Edits to a minibinder against a Rhizobium response regulator

The target is a response regulator from an unclassified Rhizobium, or possibly one domain of it.

Target sequence: MTTPLALDGCAVLVVEDNYFVAVDTQRTLITAGAVVFGPAANEQDAMRMMQTMSPTFAVVDVNLGQGPSFHVAEALADRGVPFIFVTGYSDLDAPDRFKDIVRIEKPAPMENIVNELHRMKKDILARPS

The starting design is a 79-residue minibinder with three helices.

Starting sequence: SKEFFEEVKKKLVRRKPEYEEYFLKYIKKKNPNIDEETLKEIFEAVYEALFIIVDISKSEEEFKRLAFELIDKFKELLK

Predicted structure:
């Protein structure tokens, strides 16, 4: 008897430069049924993975050690990949195009990340075609 | 690729307080009775091992795999 996991069928790109957070995020997402791309610890890695892989979602830290940058978010949006931010307070000045993107404040409880991606998955599956 | 490993070393040094803070919070959440000085000693061992992994890794992909395995195994042992 097999119960579907919350993130079955999802391929999630994780963009996070803190190796300890990245490991925890990856493990949590895999346990929830996702395939994890990366984790990518810098913008160059994240861009490369978007170009060579087909993520269904992304979890993005806007600060990869050099202050807030929205280059990864812009690339995800241009490719039509839904994503959430995992952010600190200093990252509150997002461009207008990202004002409605879900933001989970650090330190993020891992179940909140899973729950939000699951909600986004359900929203996508409910869309009229 | 030598530039990659030099940048990793710089990041490990620069971000050490953040790495330690996250590691200690994670372990305390899972093991509330464990002594904080013991947790700090374990973190130092993991942190030092990351430098060893930088030195022995032959590629970016190998470094990421070994670093992630190291961190994950220490977290599992402390459950």

The target site comprises a helical face bearing Y19, F20, V21, A22, V23, D24 and R27, loop residues D17, N18 and G38 to N42, and nearby helical residues D45 and M110. All structures and effects on binding are computational predictions rather than measurements.

Each trial edits the template, the best binder so far, and is compared with it. Edits are carried forward only where stated. Both chains have a Y19, so the two are distinguished throughout.

1. The E18L+Y19N variant is predicted to bind the target far less tightly than the template. In helix 1, binder Y19 lies against target N18 and F20, while binder E18 only grazes target N18. The variant cannot be placed reliably on the target. Losing the aromatic ring is a plausible cause, although the edits are not separated.

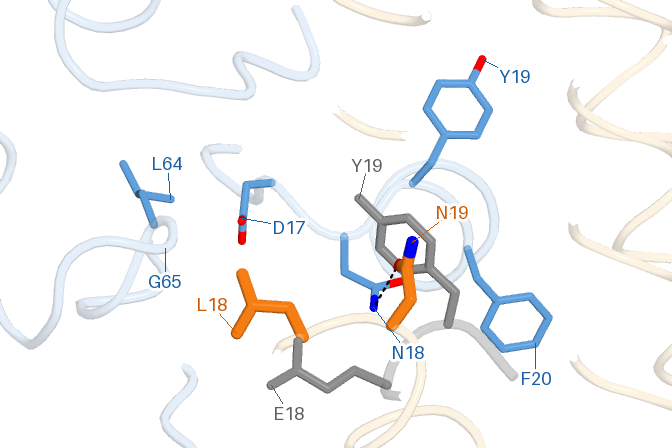
Binder edits E18L+Y19N near target N18, Y19 and F20, with old side chains gray, new ones orange and target residues blue. Only one of the repeated predictions is pictured each time, with dashes for its possible hydrogen bonds; the text counts only contacts that most of the models share.

2. For V8G+I71V, the predicted effect on binding is strongly unfavorable. Binder I71, in helix 3, rests on target Y19, F20 and V23, whereas binder V8 scarcely reaches target Y19. No dependable complex emerges. Valine may underfill the hydrophobic patch, and glycine may destabilize helix 1.

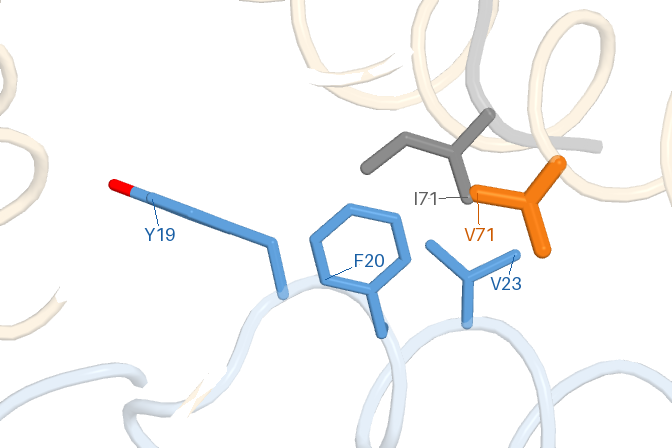
Binder edit I71V with target Y19, F20 and V23.

3. All told, E6K+F68Y is predicted to bind more strongly and becomes the template. Binder position 6 has no lasting target contact with either residue. In helix 3, Y68 keeps the packing of F68 on target A22, V23 and P39, exchanges target Q26 for Y19, and hydrogen-bonds to the target P39 backbone. Binder K11, E60 and K64 also gain hydrogen bonds, to the target D17 backbone, N42 and the P39 backbone respectively. The added hydroxyl is a likely contributor, though neither edit is tested alone.

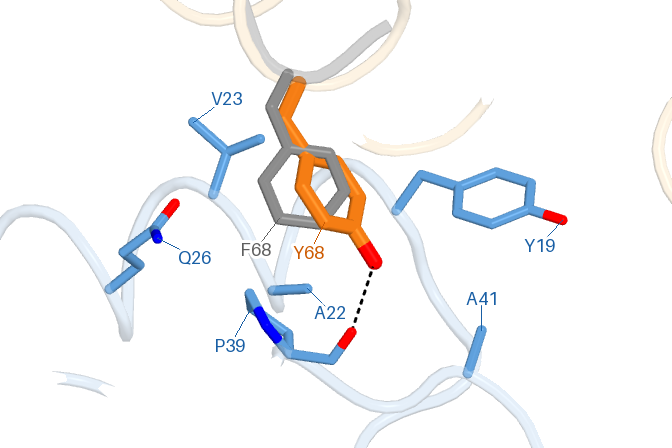
Binder edit F68Y with target Y19, A22, V23, Q26 and P39.

4. The Y68M+D72V variant is expected to bind much less tightly. Binder M68 still touches target V23 and P39, but loses target Y19, A22 and the backbone hydrogen bond. One turn along helix 3, V72 replaces a salt bridge to target R27 with simple packing. Either loss could contribute.

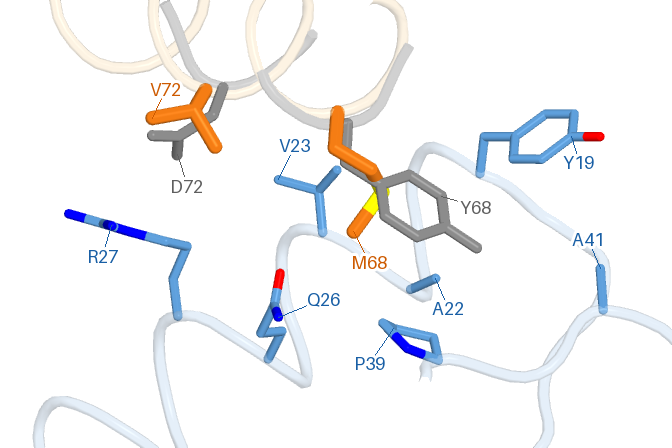
Binder edits Y68M+D72V with target Y19, V23, R27 and P39.

5. Looking at P32K+Y68Q, the computed verdict is strongly unfavorable, and the binding mode becomes uncertain. Binder P32 sits in a loop with no persistent target contact. Glutamine at 68 can form hydrogen bonds, but lacks the ring that covers target Y19, A22, V23 and P39.

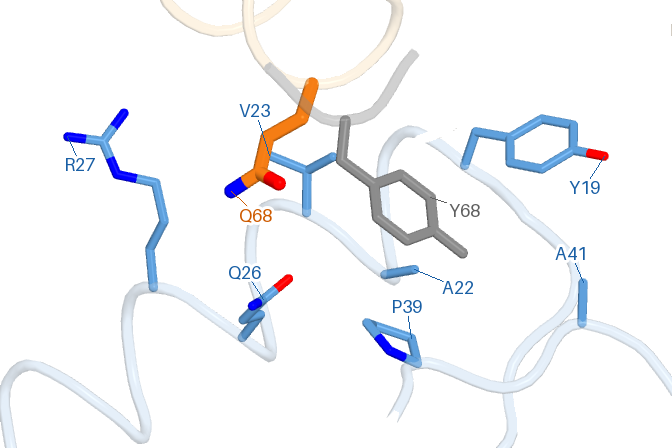
Binder edit Y68Q with target Y19, A22, V23 and P39.

6. Overall, Y19F+L50F is predicted to bind far more weakly, with no reliable placement. Binder Y19 and L50, in helices 1 and 2, both contact target F20. Phenylalanine at 19 retains the ring, so the missing hydroxyl or crowding at 50 may be responsible.

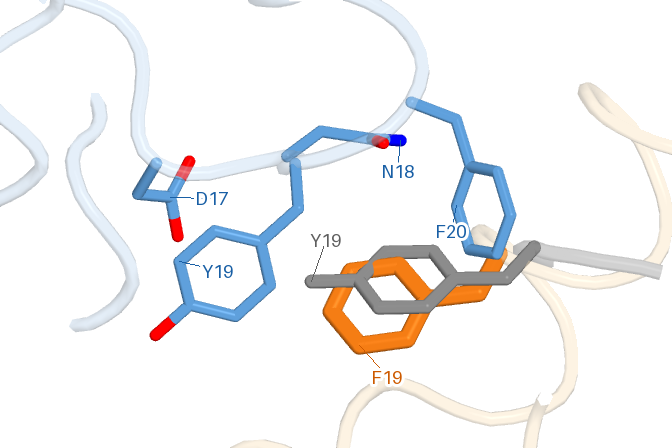
Binder edit Y19F with target N18, Y19 and F20.

7. Taken alone, R15E is expected to bind far less tightly. Binder R15, in helix 1, forms a salt bridge with target D17, and glutamate puts a like charge there instead. Binder K11 picks up a salt bridge to target D17 but loses its hydrogen bond to target Y19, so it apparently cannot compensate.

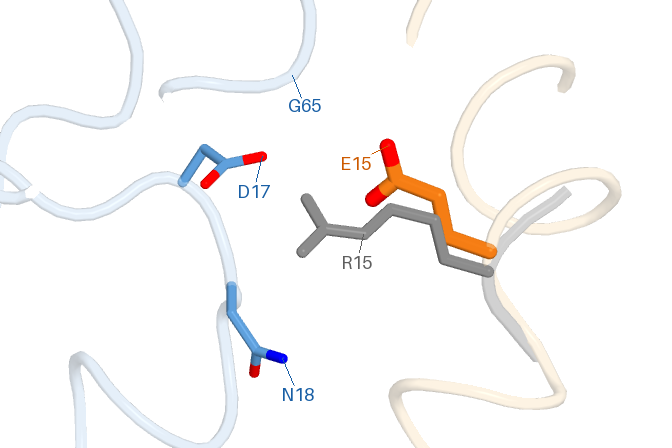
Binder edit R15E with target D17 and N18.

8. For Y19M+F63M, the predicted effect is again strongly unfavorable, and no credible complex results. The edits remove the binder rings that meet target N18 and F20 (position 19) and target Y19 (position 63, helix 3). Flexible methionines may match these surfaces poorly. Binder position 19 has changed only in paired edits, so its own role remains uncertain.

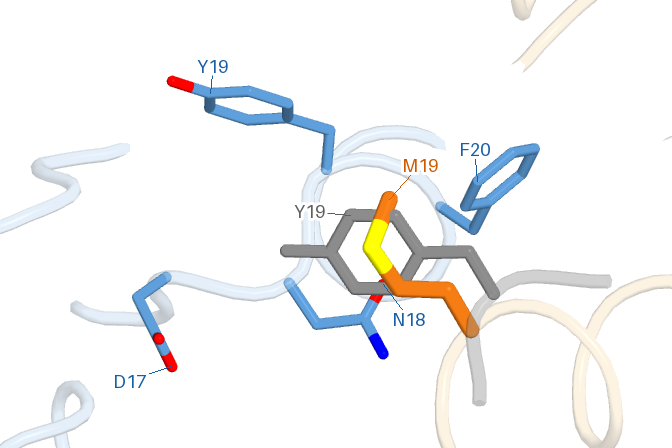
Binder edit Y19M with target N18, Y19 and F20.

9. Y68Q by itself is predicted to bind far more weakly. As in trial 5, the binder has no well-defined position on the target, so that loss does not require P32K. A polar side chain seems unable to replace the ring on target Y19, A22, V23 and P39.

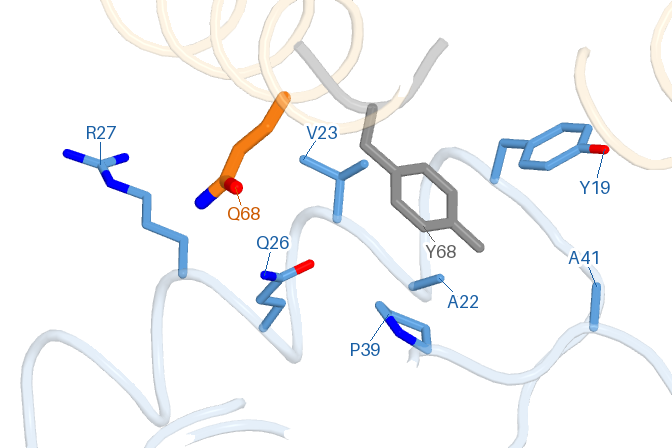
Binder edit Y68Q with target Y19, A22, V23 and P39.

10. Taken alone, E60K is predicted to bind less tightly. Binder E60, in helix 3, lies near the like charge of target D45, so lysine might seem a better match. However, K60 hardly reaches target D45 and gives up the hydrogen bond to target N42, while binder Y68 loses target A22. These losses may outweigh the relief of repulsion.

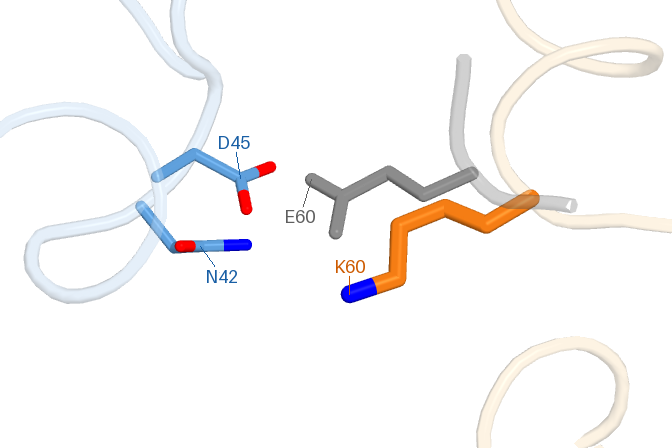
Binder edit E60K with target N42 and D45.

11. Looking at R15E+Y26L, the computed verdict is strongly unfavorable. Binder E15 again faces the negative charge of target D17, and L26 in helix 1 retains little of the tyrosine's packing on target D24. Since R15E alone gives a large predicted loss, the effect of Y26L is unresolved.

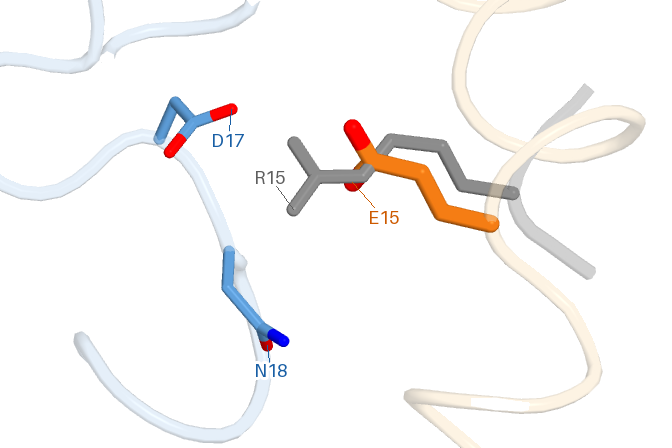
Binder edit R15E with target D17 and N18.

12. All told, R15Q is predicted to bind far more weakly. Binder Q15 hydrogen-bonds to target D17 in place of the salt bridge, and binder E60 and K64 lose their hydrogen bonds to target N42 and P39. With R15E, this suggests that the position needs arginine's positive charge, and perhaps its reach.

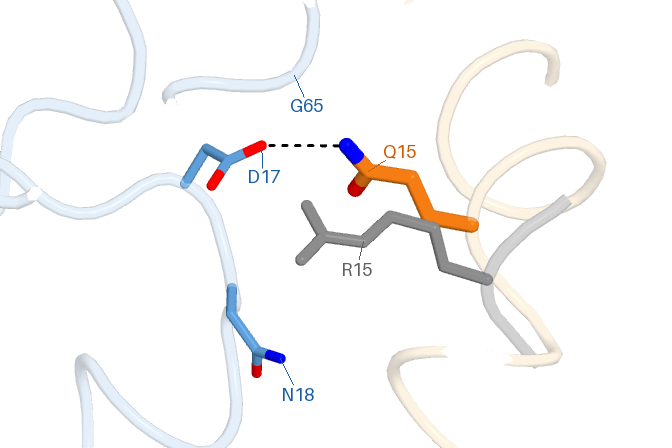
Binder edit R15Q with target D17 and N18.

13. The Y22H+K64E variant is expected to bind less tightly. In helix 1, binder H22 keeps the contacts with target F20 and V21 and the hydrogen bond to target D24, but no longer packs against D24. In helix 3, E64 loses the hydrogen bond to the target P39 backbone and turns a salt bridge with target D45 into a like-charge pairing. Both edits could be costly.

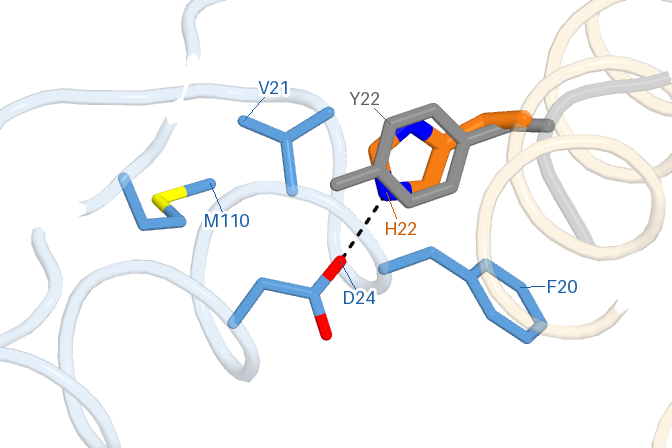
Binder edit Y22H with target F20, V21 and D24.

14. For L12M+E61Q, the predicted effect is unfavorable. Binder L12, in helix 1, touches target Y19, whereas M12 makes no stable contact. Binder Q61, in helix 3, removes a like charge near target D45 but forms nothing new. The lost packing may therefore dominate.

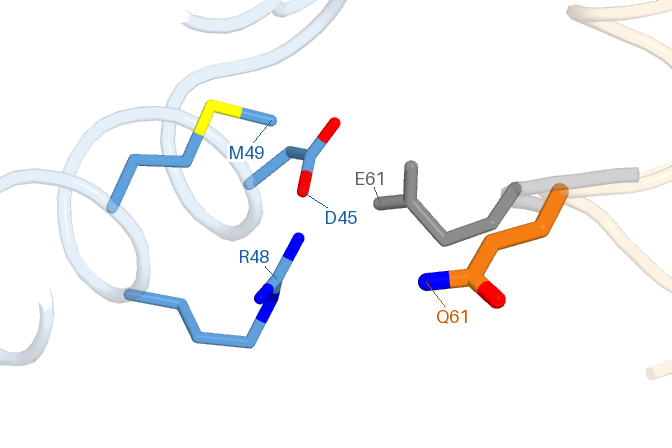
Binder edit E61Q with target D45, R48 and M49.

15. Overall, Y22H+D72L is predicted to bind more weakly. The smaller ring of binder H22 again covers less of target D24. Binder L72 lies against target V23 and R27 but cannot form the aspartate's salt bridge to R27. As in trials 4 and 13, the paired edits prevent attribution to either position.

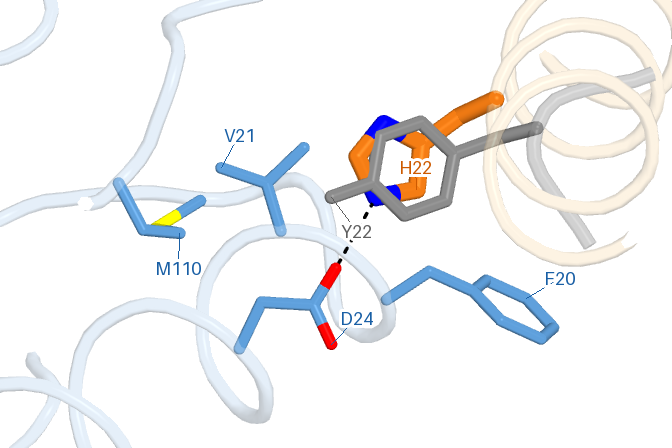
Binder edit Y22H with target F20, V21 and D24.

16. Taken alone, Y68I is predicted to bind much less tightly. Like methionine, binder I68 reaches target V23 and P39 but loses target Y19, A22 and the backbone hydrogen bond. Binder K11 also loses its hold on target Y19 and the D17 backbone. Hydrophobicity alone appears insufficient at 68, where a broad aromatic ring seems to fit best.

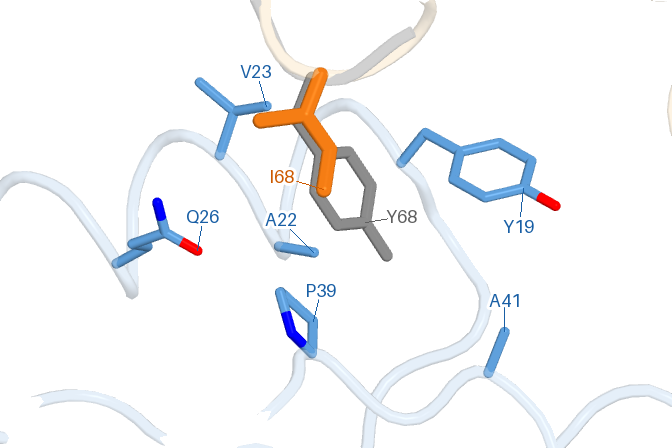
Binder edit Y68I with target Y19, A22, V23 and P39.

17. Looking at K64L, the computed verdict is favorable, and this variant becomes the template. Binder K64 forms a salt bridge with target D45 and a hydrogen bond to the target P39 backbone. Leucine gives up both and packs against target Y19. Burying more of that ring is probably worth more than the lysine's polar contacts, and unlike glutamate in trial 13, leucine brings no repulsion with target D45.

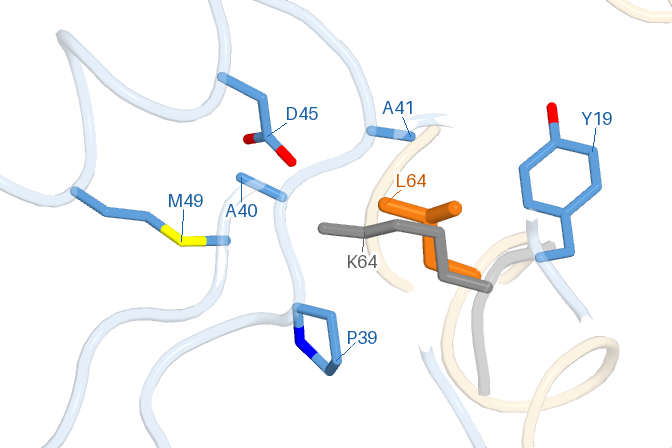
Binder edit K64L with target Y19, P39, A41 and D45.

18. All told, K75Y+K79E is predicted to bind far more strongly and becomes the template. In helix 3, binder Y75 keeps the lysine's hydrogen bond to the target F20 backbone and trades a salt bridge with target D24 for packing on target V23, D24 and R27. At the binder's C terminus, where K79 has no regular contact, E79 forms a salt bridge with target R27 as binder E76 loses its own. Binder Y26 and the D72 backbone also gain hydrogen bonds to target R27. Broader packing and better charge matching may both contribute.

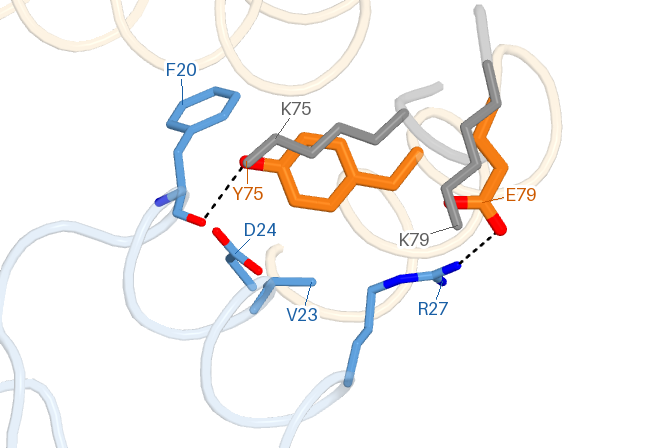
Binder edits K75Y+K79E with target F20, V23, D24 and R27.

19. The F23W+E79F variant is expected to bind far less tightly. Binder W23, in helix 1, still contacts target F20, but F79 loses the salt bridge to target R27. The binder shifts on the target, and its R14 replaces R15 as the partner of target D17. The bulkier ring may force this movement, or the lost charge pair may permit it.

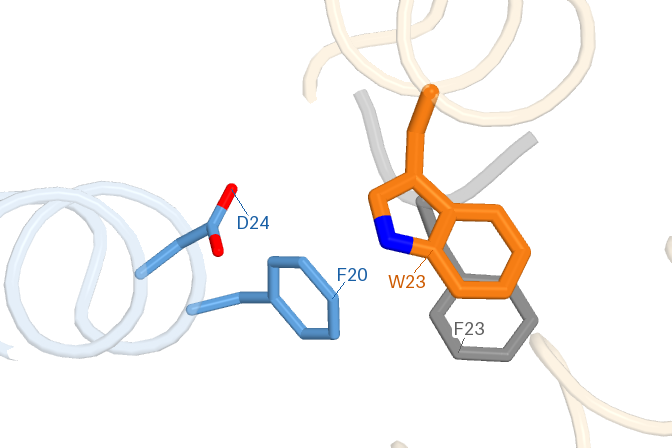
Binder edit F23W with target F20 and D24, the old binder superimposed on the new pose.

The best design is that of trial 18, carrying E6K+K64L+F68Y+K75Y+K79E. Its modelled interface is confident, and it is predicted to bind far more strongly than the starting design.

Final sequence: SKEFFKEVKKKLVRRKPEYEEYFLKYIKKKNPNIDEETLKEIFEAVYEALFIIVDISKSEEEFLRLAYELIDKFYELLE

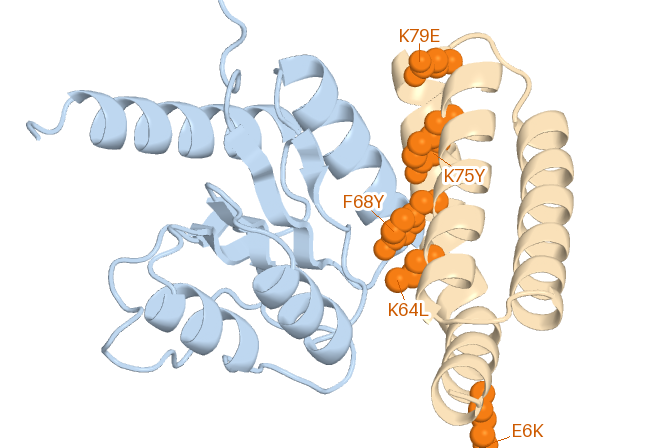
The final complex, with the target pale blue, the binder pale orange and side chains that differ from the start as orange spheres.

The predictions favor a binder that surrounds the target's two central rings with hydrophobic side chains. Target F20 is enclosed by binder Y19, Y22, F23, F43, V46, L50 and I71. Target Y19 is covered chiefly by binder L12, F63, L64, Y68 and I71, with leucine preferred to lysine at 64. Tyrosines at binder positions 68 and 75 combine broad packing with hydrogen bonds to the target backbone. At the edges, the predictions favor arginine at binder position 15 opposite target D17, and acidic residues at 72 and 79 opposite target R27, although the evidence for 72, 75 and 79 comes from paired edits.

The predictions most clearly disfavor nonaromatic residues at binder position 68 and neutralizing or reversing the charge at 15. Paired edits also argue against shrinking or enlarging the binder side chains around target F20. Target D45 appears not to need a positive partner, since lysine is not the preferred residue at either binder position 60 or 64.